# Editing a minibinder against a PorT family protein

The target, a PorT family protein from Chryseobacterium sp. SC28: MKKIMLVGAIALFGAMNAQTKFGLKAGGNLSSVSNTEDNESKFGFYGGAFANMPLSASFNIQPELIYSGKGVSFDGAGDPRLNLDYISVPVFFQYEATPQFYLEAGPEFSFLISAKTKYDGASVDVKDSINGFDLGIGLGAGYNFTASFGANIRYVAGVTDILKDNEDDAYTNGVLQLGLTYTFQK

The starting design, a 66-residue minibinder: SAEQYKLFVKILKRRLAYLERKLAEAEANGASEKEIERIRKQVKDTRDMLQDFLRFVAAVAAAENN

Predicted starting complex, target first:
Amino acid sequence: MKKIMLVGAIALFGAMNAQTKFGLKAGGNLSSVSNTEDNESKFGFYGGAFANMPLSASFNIQPELIYSGKGVSFDGAGDPRLNLDYISVPVFFQYEATPQFYLEAGPEFSFLISAKTKYDGASVDVKDSINGFDLGIGLGAGYNFTASFGANIRYVAGVTDILKDNEDDAYTNGVLQLGLTYTFQK
Amino acid sequence: SAEQYKLFVKILKRRLAYLERKLAEAEANGASEKEIERIRKQVKDTRDMLQDFLRFVAAVAAAENN
């Protein structure tokens, strides 16, 4: 893990050059947790900044730093929910199929900042029960309406258990994201 | 179905077990009365939510059997 992250950081630093463009993104999350029967999606938000680094004429790498509200909702009176708030670092590879349209895939590294169970107007902090680190793999697409403004859709599937020290089948995050991007022009 | 609630219950049971260990540790190490009372409140809040939710789950399970 540490050696892979070091190699990744060196590669990203090496890719940062005069062609790098910075931007902001924000949107909505529909999130759930796997290995639960008949769970409901939880609405949340994401937002943050990205650096778009061209690798070639048609390929980019885009590290991001975002807040992402994940979790799951359950059926029933009292609106039972699990809210999982992360600071996430997606690192996506992008293929520009046209000058406006791109496909993307990559890992998302997430670090837990808050975890709460909510039921019947009450809230209980459960951060000690949730893993502080979450690894996901994502796929997405985007469309740039102008040089600065675009829309993005992404699905991120968690591959690590959200529960700390869980010996049973894993529970993993799943998040569908839809939002807008703004890329600063020099 | 009542099966969907397993994750919610599991999280609260794990939180309660953690807090009960934390309380026992704080009492054994001579923590301040203020700190001990803070942890006791956390235990109560967690236990109350778990008990209320288990009653809800039991009601759902009973309805599914009829």

The site is a patch of target strands and loops. The binder's first helix runs past the target's Phe74 and Asp75, across Leu82, Val126 and Leu163, and on to Asp128 and Ser129. Its second helix lies against the target's Pro80 and the stretch from Thr117 to Val124.

All structures and effects here are computed from models of the interface, not measured. Each mutant is compared with the working design, the best one so far, which at first is the starting design.

## Asn29→Gln

Q: Would the Asn29→Gln mutant outcompete the working design for the target?

A: Plausibly not; the two are predicted to be evenly matched. Binder position 29, on the first helix, makes no lasting contact with the target as either residue. A slightly longer amide has nothing new to reach, and Asn29 stays.

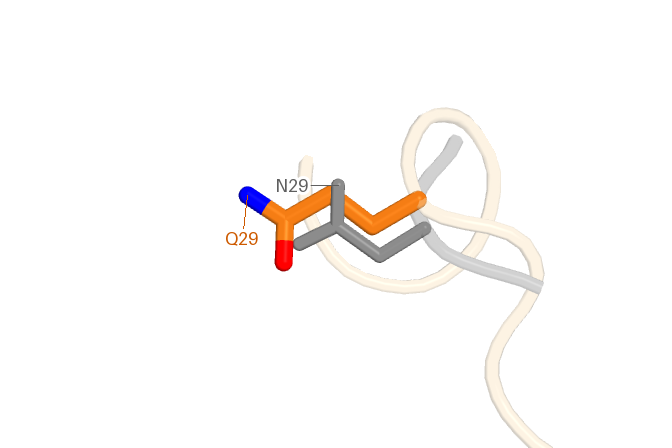
Asn29→Gln, with the old side chain in gray and the new in orange; target residues, blue in these close-ups, are too distant to appear. Each close-up shows one of several predicted models, with close polar atoms joined by dashes; the text goes by what most predictions agree on, which may be fewer bonds.

## Tyr5→Thr

Q: Would you expect Tyr5→Thr to destabilise the complex?

A: Yes, it is predicted to be greatly destabilised. Tyr5, early in the first helix, rests against the target's Phe74 and Asp75 and hydrogen-bonds to the Asp75 backbone. Threonine keeps none of this, probably because it is too short. The binder's Gln4 also loses its bond to that backbone. We keep Tyr5.

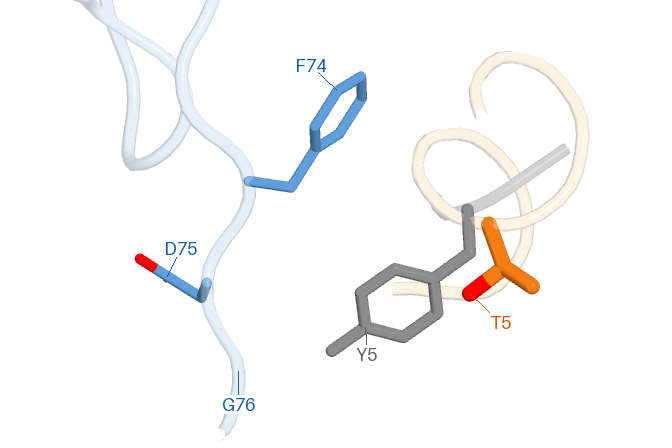
Tyr5→Thr beside the target's Phe74, Asp75 and Gly76.

## Phe53→Tyr

Q: Could Phe53→Tyr boost binding to the target?

A: No, predicted binding drops sharply. Both rings, on the second helix, sit against the target's Pro80 and Tyr119. The losses lie elsewhere: the binder's Gln4 and Tyr5 let go of the Asp75 backbone, and Tyr5 leaves Phe74. The added hydroxyl may shift how the binder meets this loop. Phe53 stays.

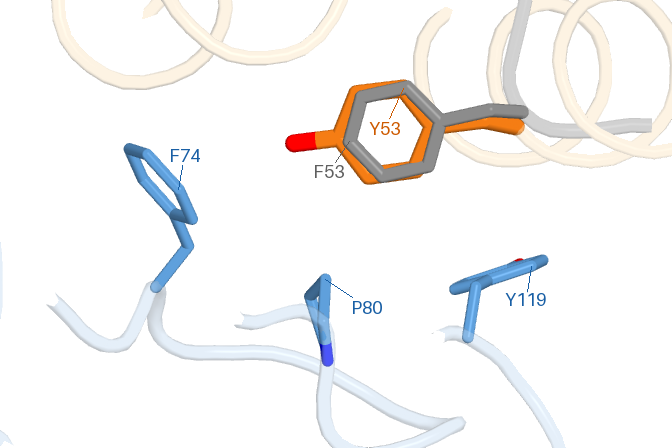
Phe53→Tyr with the target's Phe74, Pro80 and Tyr119.

## Phe56→Ile

Q: If we swap in Phe56→Ile, does the binder hold the target any differently?

A: Yes, its modelled hold is much weaker. Phe56, on the second helix, lies against the target's Gly76, whereas isoleucine touches Tyr119 instead. The binder's Gln4 and Tyr5 again lose their bonds to the Asp75 backbone, and a new bond from Tyr5 to the target's Ala77 backbone does not make up for it. The flat ring may help position the loop, and we retain it.

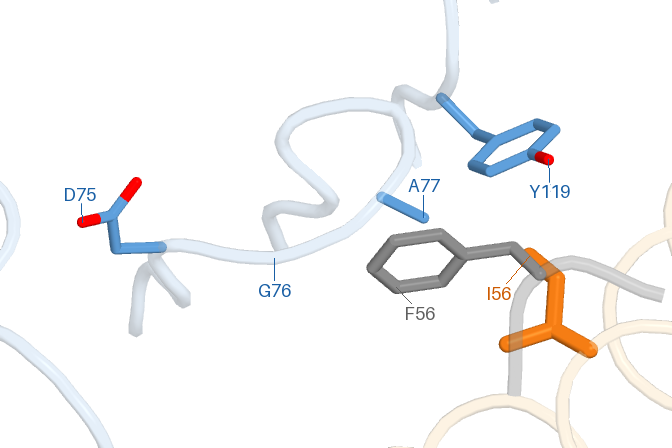
Phe56→Ile near the target's Asp75, Gly76, Ala77 and Tyr119.

## Lys10→Leu

Q: Is the effect of Lys10→Leu on affinity positive, negative or null?

A: Essentially null, by prediction. From the first helix, Lys10 touches the target's Leu163, hydrogen-bonds to Asn166 and forms a salt bridge with Asp168. Leucine keeps only the Leu163 contact. The polar links seem to add little, perhaps because water competes for them. With no gain, Lys10 remains.

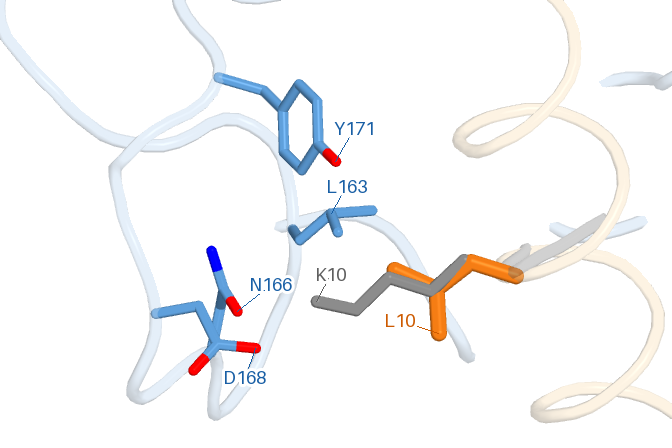
Lys10→Leu with the target's Leu163, Asn166, Asp168 and Tyr171.

## Phe53→Leu

Q: In which direction does Phe53→Leu push binding?

A: Far downward, in the prediction. Leucine still meets the target's Tyr119 but loses Pro80. The binder's Tyr5 moves from Asp75 to Pro80, and both it and Gln4 give up their bonds to the Asp75 backbone. Since tyrosine also fares badly at position 53, the exact shape of phenylalanine seems to matter. We leave it in place.

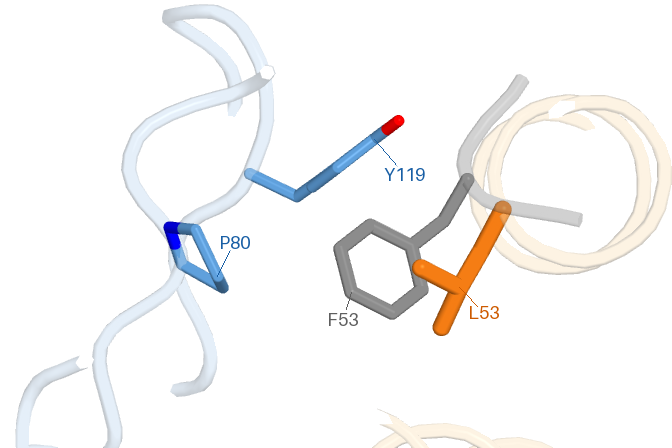
Phe53→Leu next to the target's Pro80 and Tyr119.

## Arg14→Gln

Q: Would the Arg14→Gln mutant beat the working design to the target?

A: Plausibly not; their predicted binding is about equal. Arg14, on the first helix, hydrogen-bonds to the backbone of the target's Lys164. Glutamine does so too and also touches Leu163, while the binder's Leu7 and Ile11 lose Leu163 and Ile11 gains Ile130. The positive charge appears dispensable, but the edit is not carried forward.

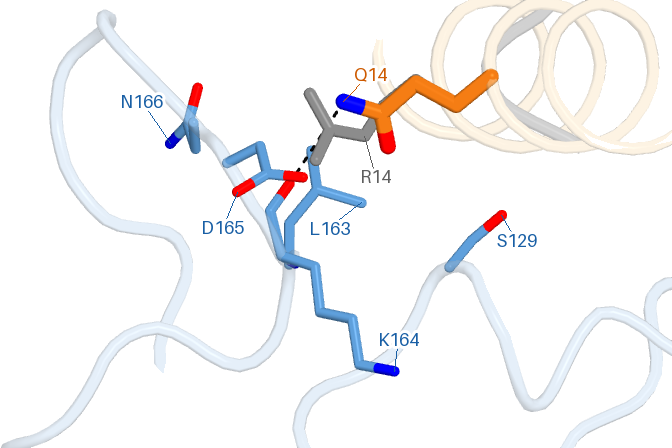
Arg14→Gln with the target's Ser129 and Leu163 through Asn166.

## Arg14→His

Q: Should we expect Arg14→His to destabilise the complex?

A: No, it is predicted to be stabilised. Histidine gives up the target's Lys164 backbone and settles against Ser129 and Asp165, hydrogen-bonding to both. The binder's Ile11 gains Ile130, this time without losing Leu163. A compact ring that can donate and accept hydrogen bonds plausibly bridges these target segments better than a flexible chain. His14 enters the working design.

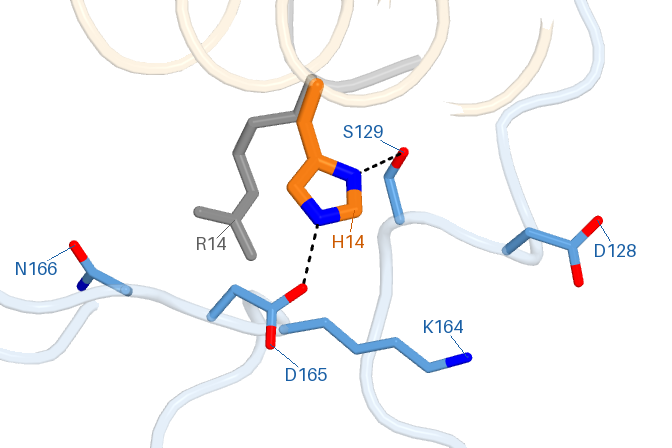
Arg14→His among the target's Asp128, Ser129, Lys164, Asp165 and Asn166.

## Gln4→Lys

Q: Could Gln4→Lys strengthen binding?

A: No, predicted binding stays about level. Gln4, near the start of the first helix, touches the target's Asp38 and Asp75 and hydrogen-bonds to Asp75, including its backbone. Lysine lies along Glu37 and Asp38, bonds to the Phe74 backbone and forms a salt bridge with Asp75, which the binder's Tyr5 no longer leans on. This looks like an even trade, and Gln4 stays.

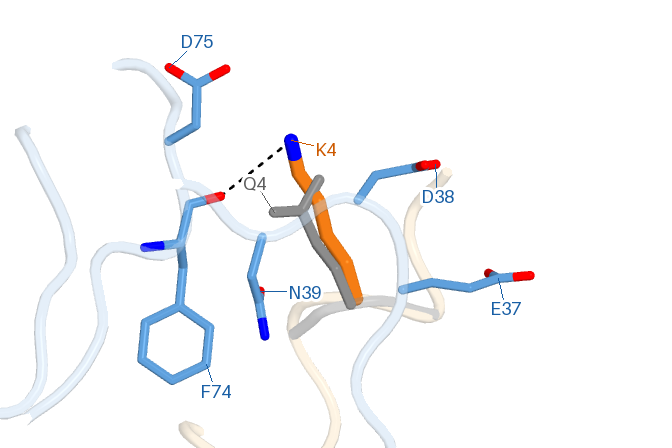
Gln4→Lys with the target's Glu37, Asp38, Asn39, Phe74 and Asp75.

## Glu3→Gly

Q: With Glu3→Gly swapped in, does the binder's grip change?

A: Not really; the computed grip is much as before. Either residue, at the tip of the first helix, only grazes the target's Glu37. Removing a like charge might seem helpful, and the binder's Ser1 does gain a hydrogen bond to Glu37, but this edge of the interface apparently counts for little. We keep Glu3.

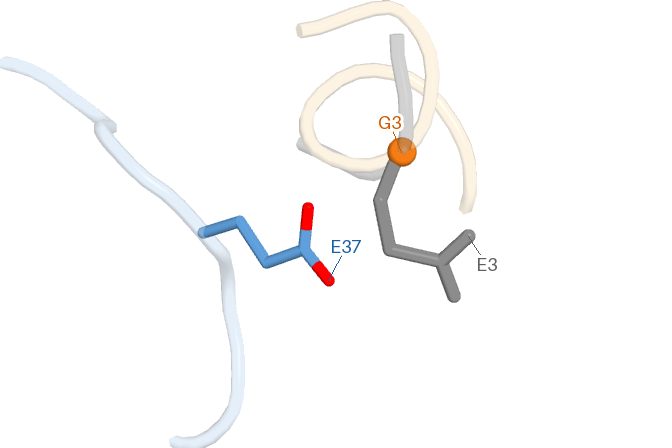
Glu3→Gly near the target's Glu37.

## Phe56→Asn

Q: Is Phe56→Asn positive, negative or null for affinity?

A: Negative, in the prediction. In the current working design, Phe56 rests against the target's Gly76 and Tyr119. The small, polar asparagine merely brushes Ala77 and Tyr119, and the binder's Gln4 loses its packing and backbone bond with Asp75. The drop is milder than with isoleucine, possibly because the binder's Tyr5 keeps its contacts. Phe56 stays.

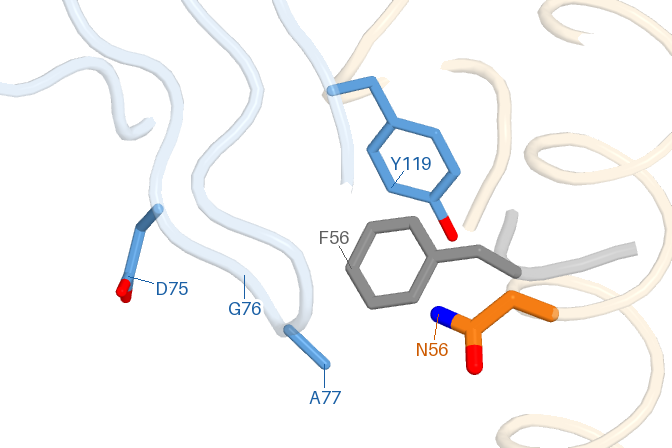
Phe56→Asn beside the target's Asp75, Gly76, Ala77 and Tyr119.

## Tyr5→Leu

Q: Which way does Tyr5→Leu move binding?

A: Steeply downward, as modelled. Leucine reaches the target's Phe74, which threonine does not, but it loses Asp75 and has no hydroxyl to offer the backbone. The binder's Gln4 also loses its backbone bond to Asp75, and Leu7 leaves the target's Thr36. Together these mutants suggest that position 5 needs both reach and a hydrogen-bonding tip, so tyrosine remains.

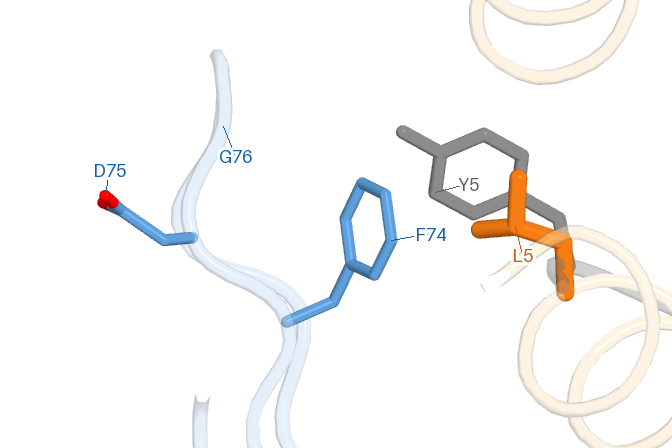
Tyr5→Leu with the target's Phe74, Asp75 and Gly76.

## Ile11→Val

Q: Would the Ile11→Val mutant outcompete the working design?

A: Plausibly not; the prediction is close to a tie. Ile11, midway along the first helix, nestles among the target's Leu82, Val126, Ile130 and Leu163. The smaller valine retains only Val126. The contacts do not explain why this costs so little, though the side chain is still nonpolar. Ile11 is kept.

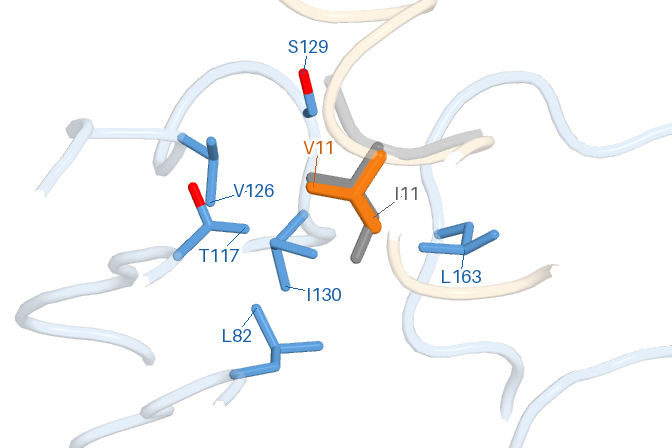
Ile11→Val amid the target's Leu82, Thr117, Val126, Ser129, Ile130 and Leu163.

## Lys10→Trp

Q: Would you expect Lys10→Trp to make the complex less stable?

A: No, predicted stability hardly changes. Tryptophan spreads over the target's Leu163, Asp165 and Asn166, giving up the hydrogen bond to Asn166 and the salt bridge with Asp168. Lysine, leucine and tryptophan all touch Leu163 and perform alike, which suggests a tolerant position. Lys10 stays.

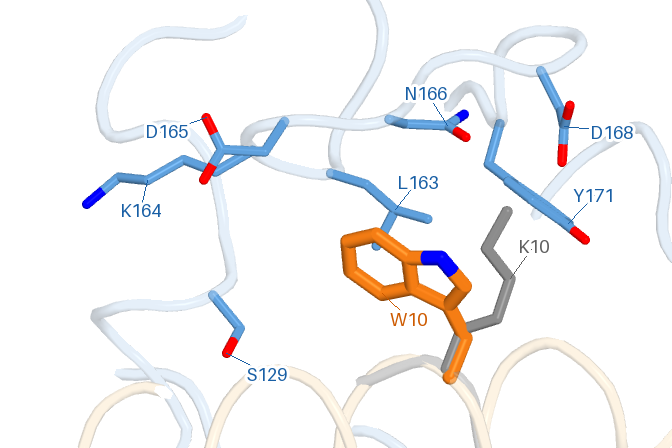
Lys10→Trp with the target's Leu163 through Asn166, Asp168 and Tyr171.

## Ile11→Glu

Q: Could Ile11→Glu give binding a boost?

A: No, it is predicted to reduce binding greatly. Glutamate keeps the target's Val126 and adds hydrogen bonds with Thr117 and Ser129, but loses Leu82, Ile130 and Leu163. Valine loses those same partners harmlessly, so the likelier cause is the charge: a carboxylate is costly to strip of water in a nonpolar pocket. We retain Ile11.

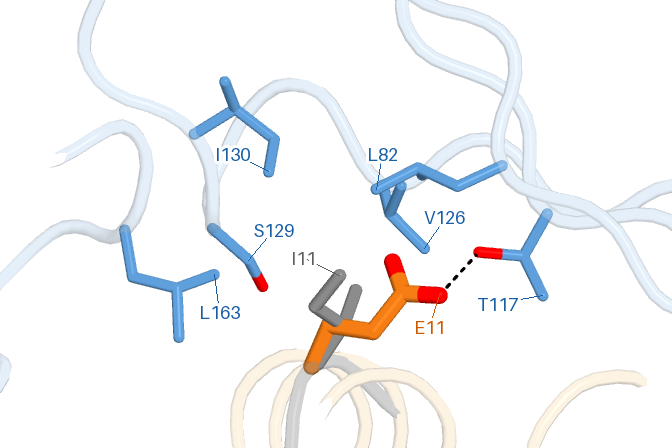
Ile11→Glu among the target's Leu82, Thr117, Val126, Ser129, Ile130 and Leu163.

## Arg15→Gln

Q: If we swap in Arg15→Gln, does the binder hold on any differently?

A: Yes, it is predicted to hold on better. Arg15, on the first helix, touches the target's Val126, bonds to the Asp125 backbone and forms a salt bridge with Asp128. Its own backbone bonds to Ser129. Glutamine keeps that link and the Val126 contact, trading the rest for hydrogen bonds to Asp128 and to Ser129, both side chain and backbone. The shorter amide seems to fit this turn more closely. Gln15 joins the working design.

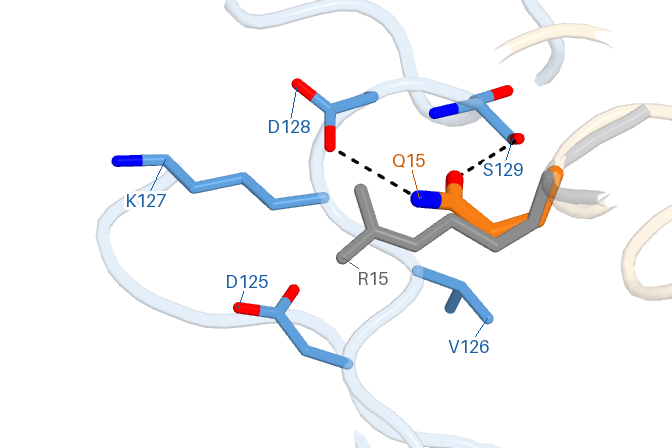
Arg15→Gln along the target's Asp125 through Ser129.

## The final design

The best design overall carries Arg14→His/Arg15→Gln and is predicted to bind far better than the starting design, with a confidently modelled interface.

Its sequence: SAEQYKLFVKILKHQLAYLERKLAEAEANGASEKEIERIRKQVKDTRDMLQDFLRFVAAVAAAENN

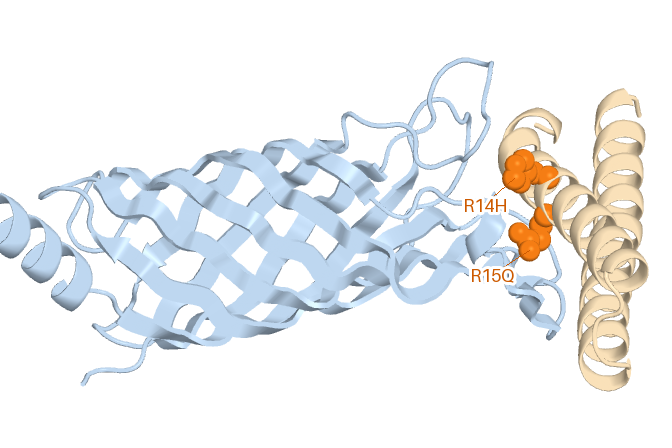
The final complex, with the target in pale blue, the binder in pale orange and the Arg14→His/Arg15→Gln side chains as orange spheres.

## What this target wants from a binder

The predictions favor aromatic residues around the target's Phe74-to-Pro80 loop: tyrosine at binder position 5, bonded to the Asp75 backbone, and phenylalanine at 53 and 56, against Pro80, Gly76 and Tyr119. Every replacement tried at these positions weakens predicted binding and disturbs the bonding to Asp75, even the addition of a single hydroxyl at 53.

In the middle of the interface, they favor a nonpolar side chain at binder position 11, either isoleucine or valine. The binder's Leu7, Phe8 and Met49 also make broad contact, though no edit tests them. Around the target's Asp128, Ser129 and Asp165, the models prefer compact hydrogen-bonding residues, histidine at 14 and glutamine at 15, to the original arginines.

Binder positions 3, 4, 10 and 29 tolerate the edits tried. The predictions argue against replacing Tyr5, Phe53 or Phe56, against an acidic side chain at 11, and against assuming that a salt bridge improves binding just because the target offers an acid.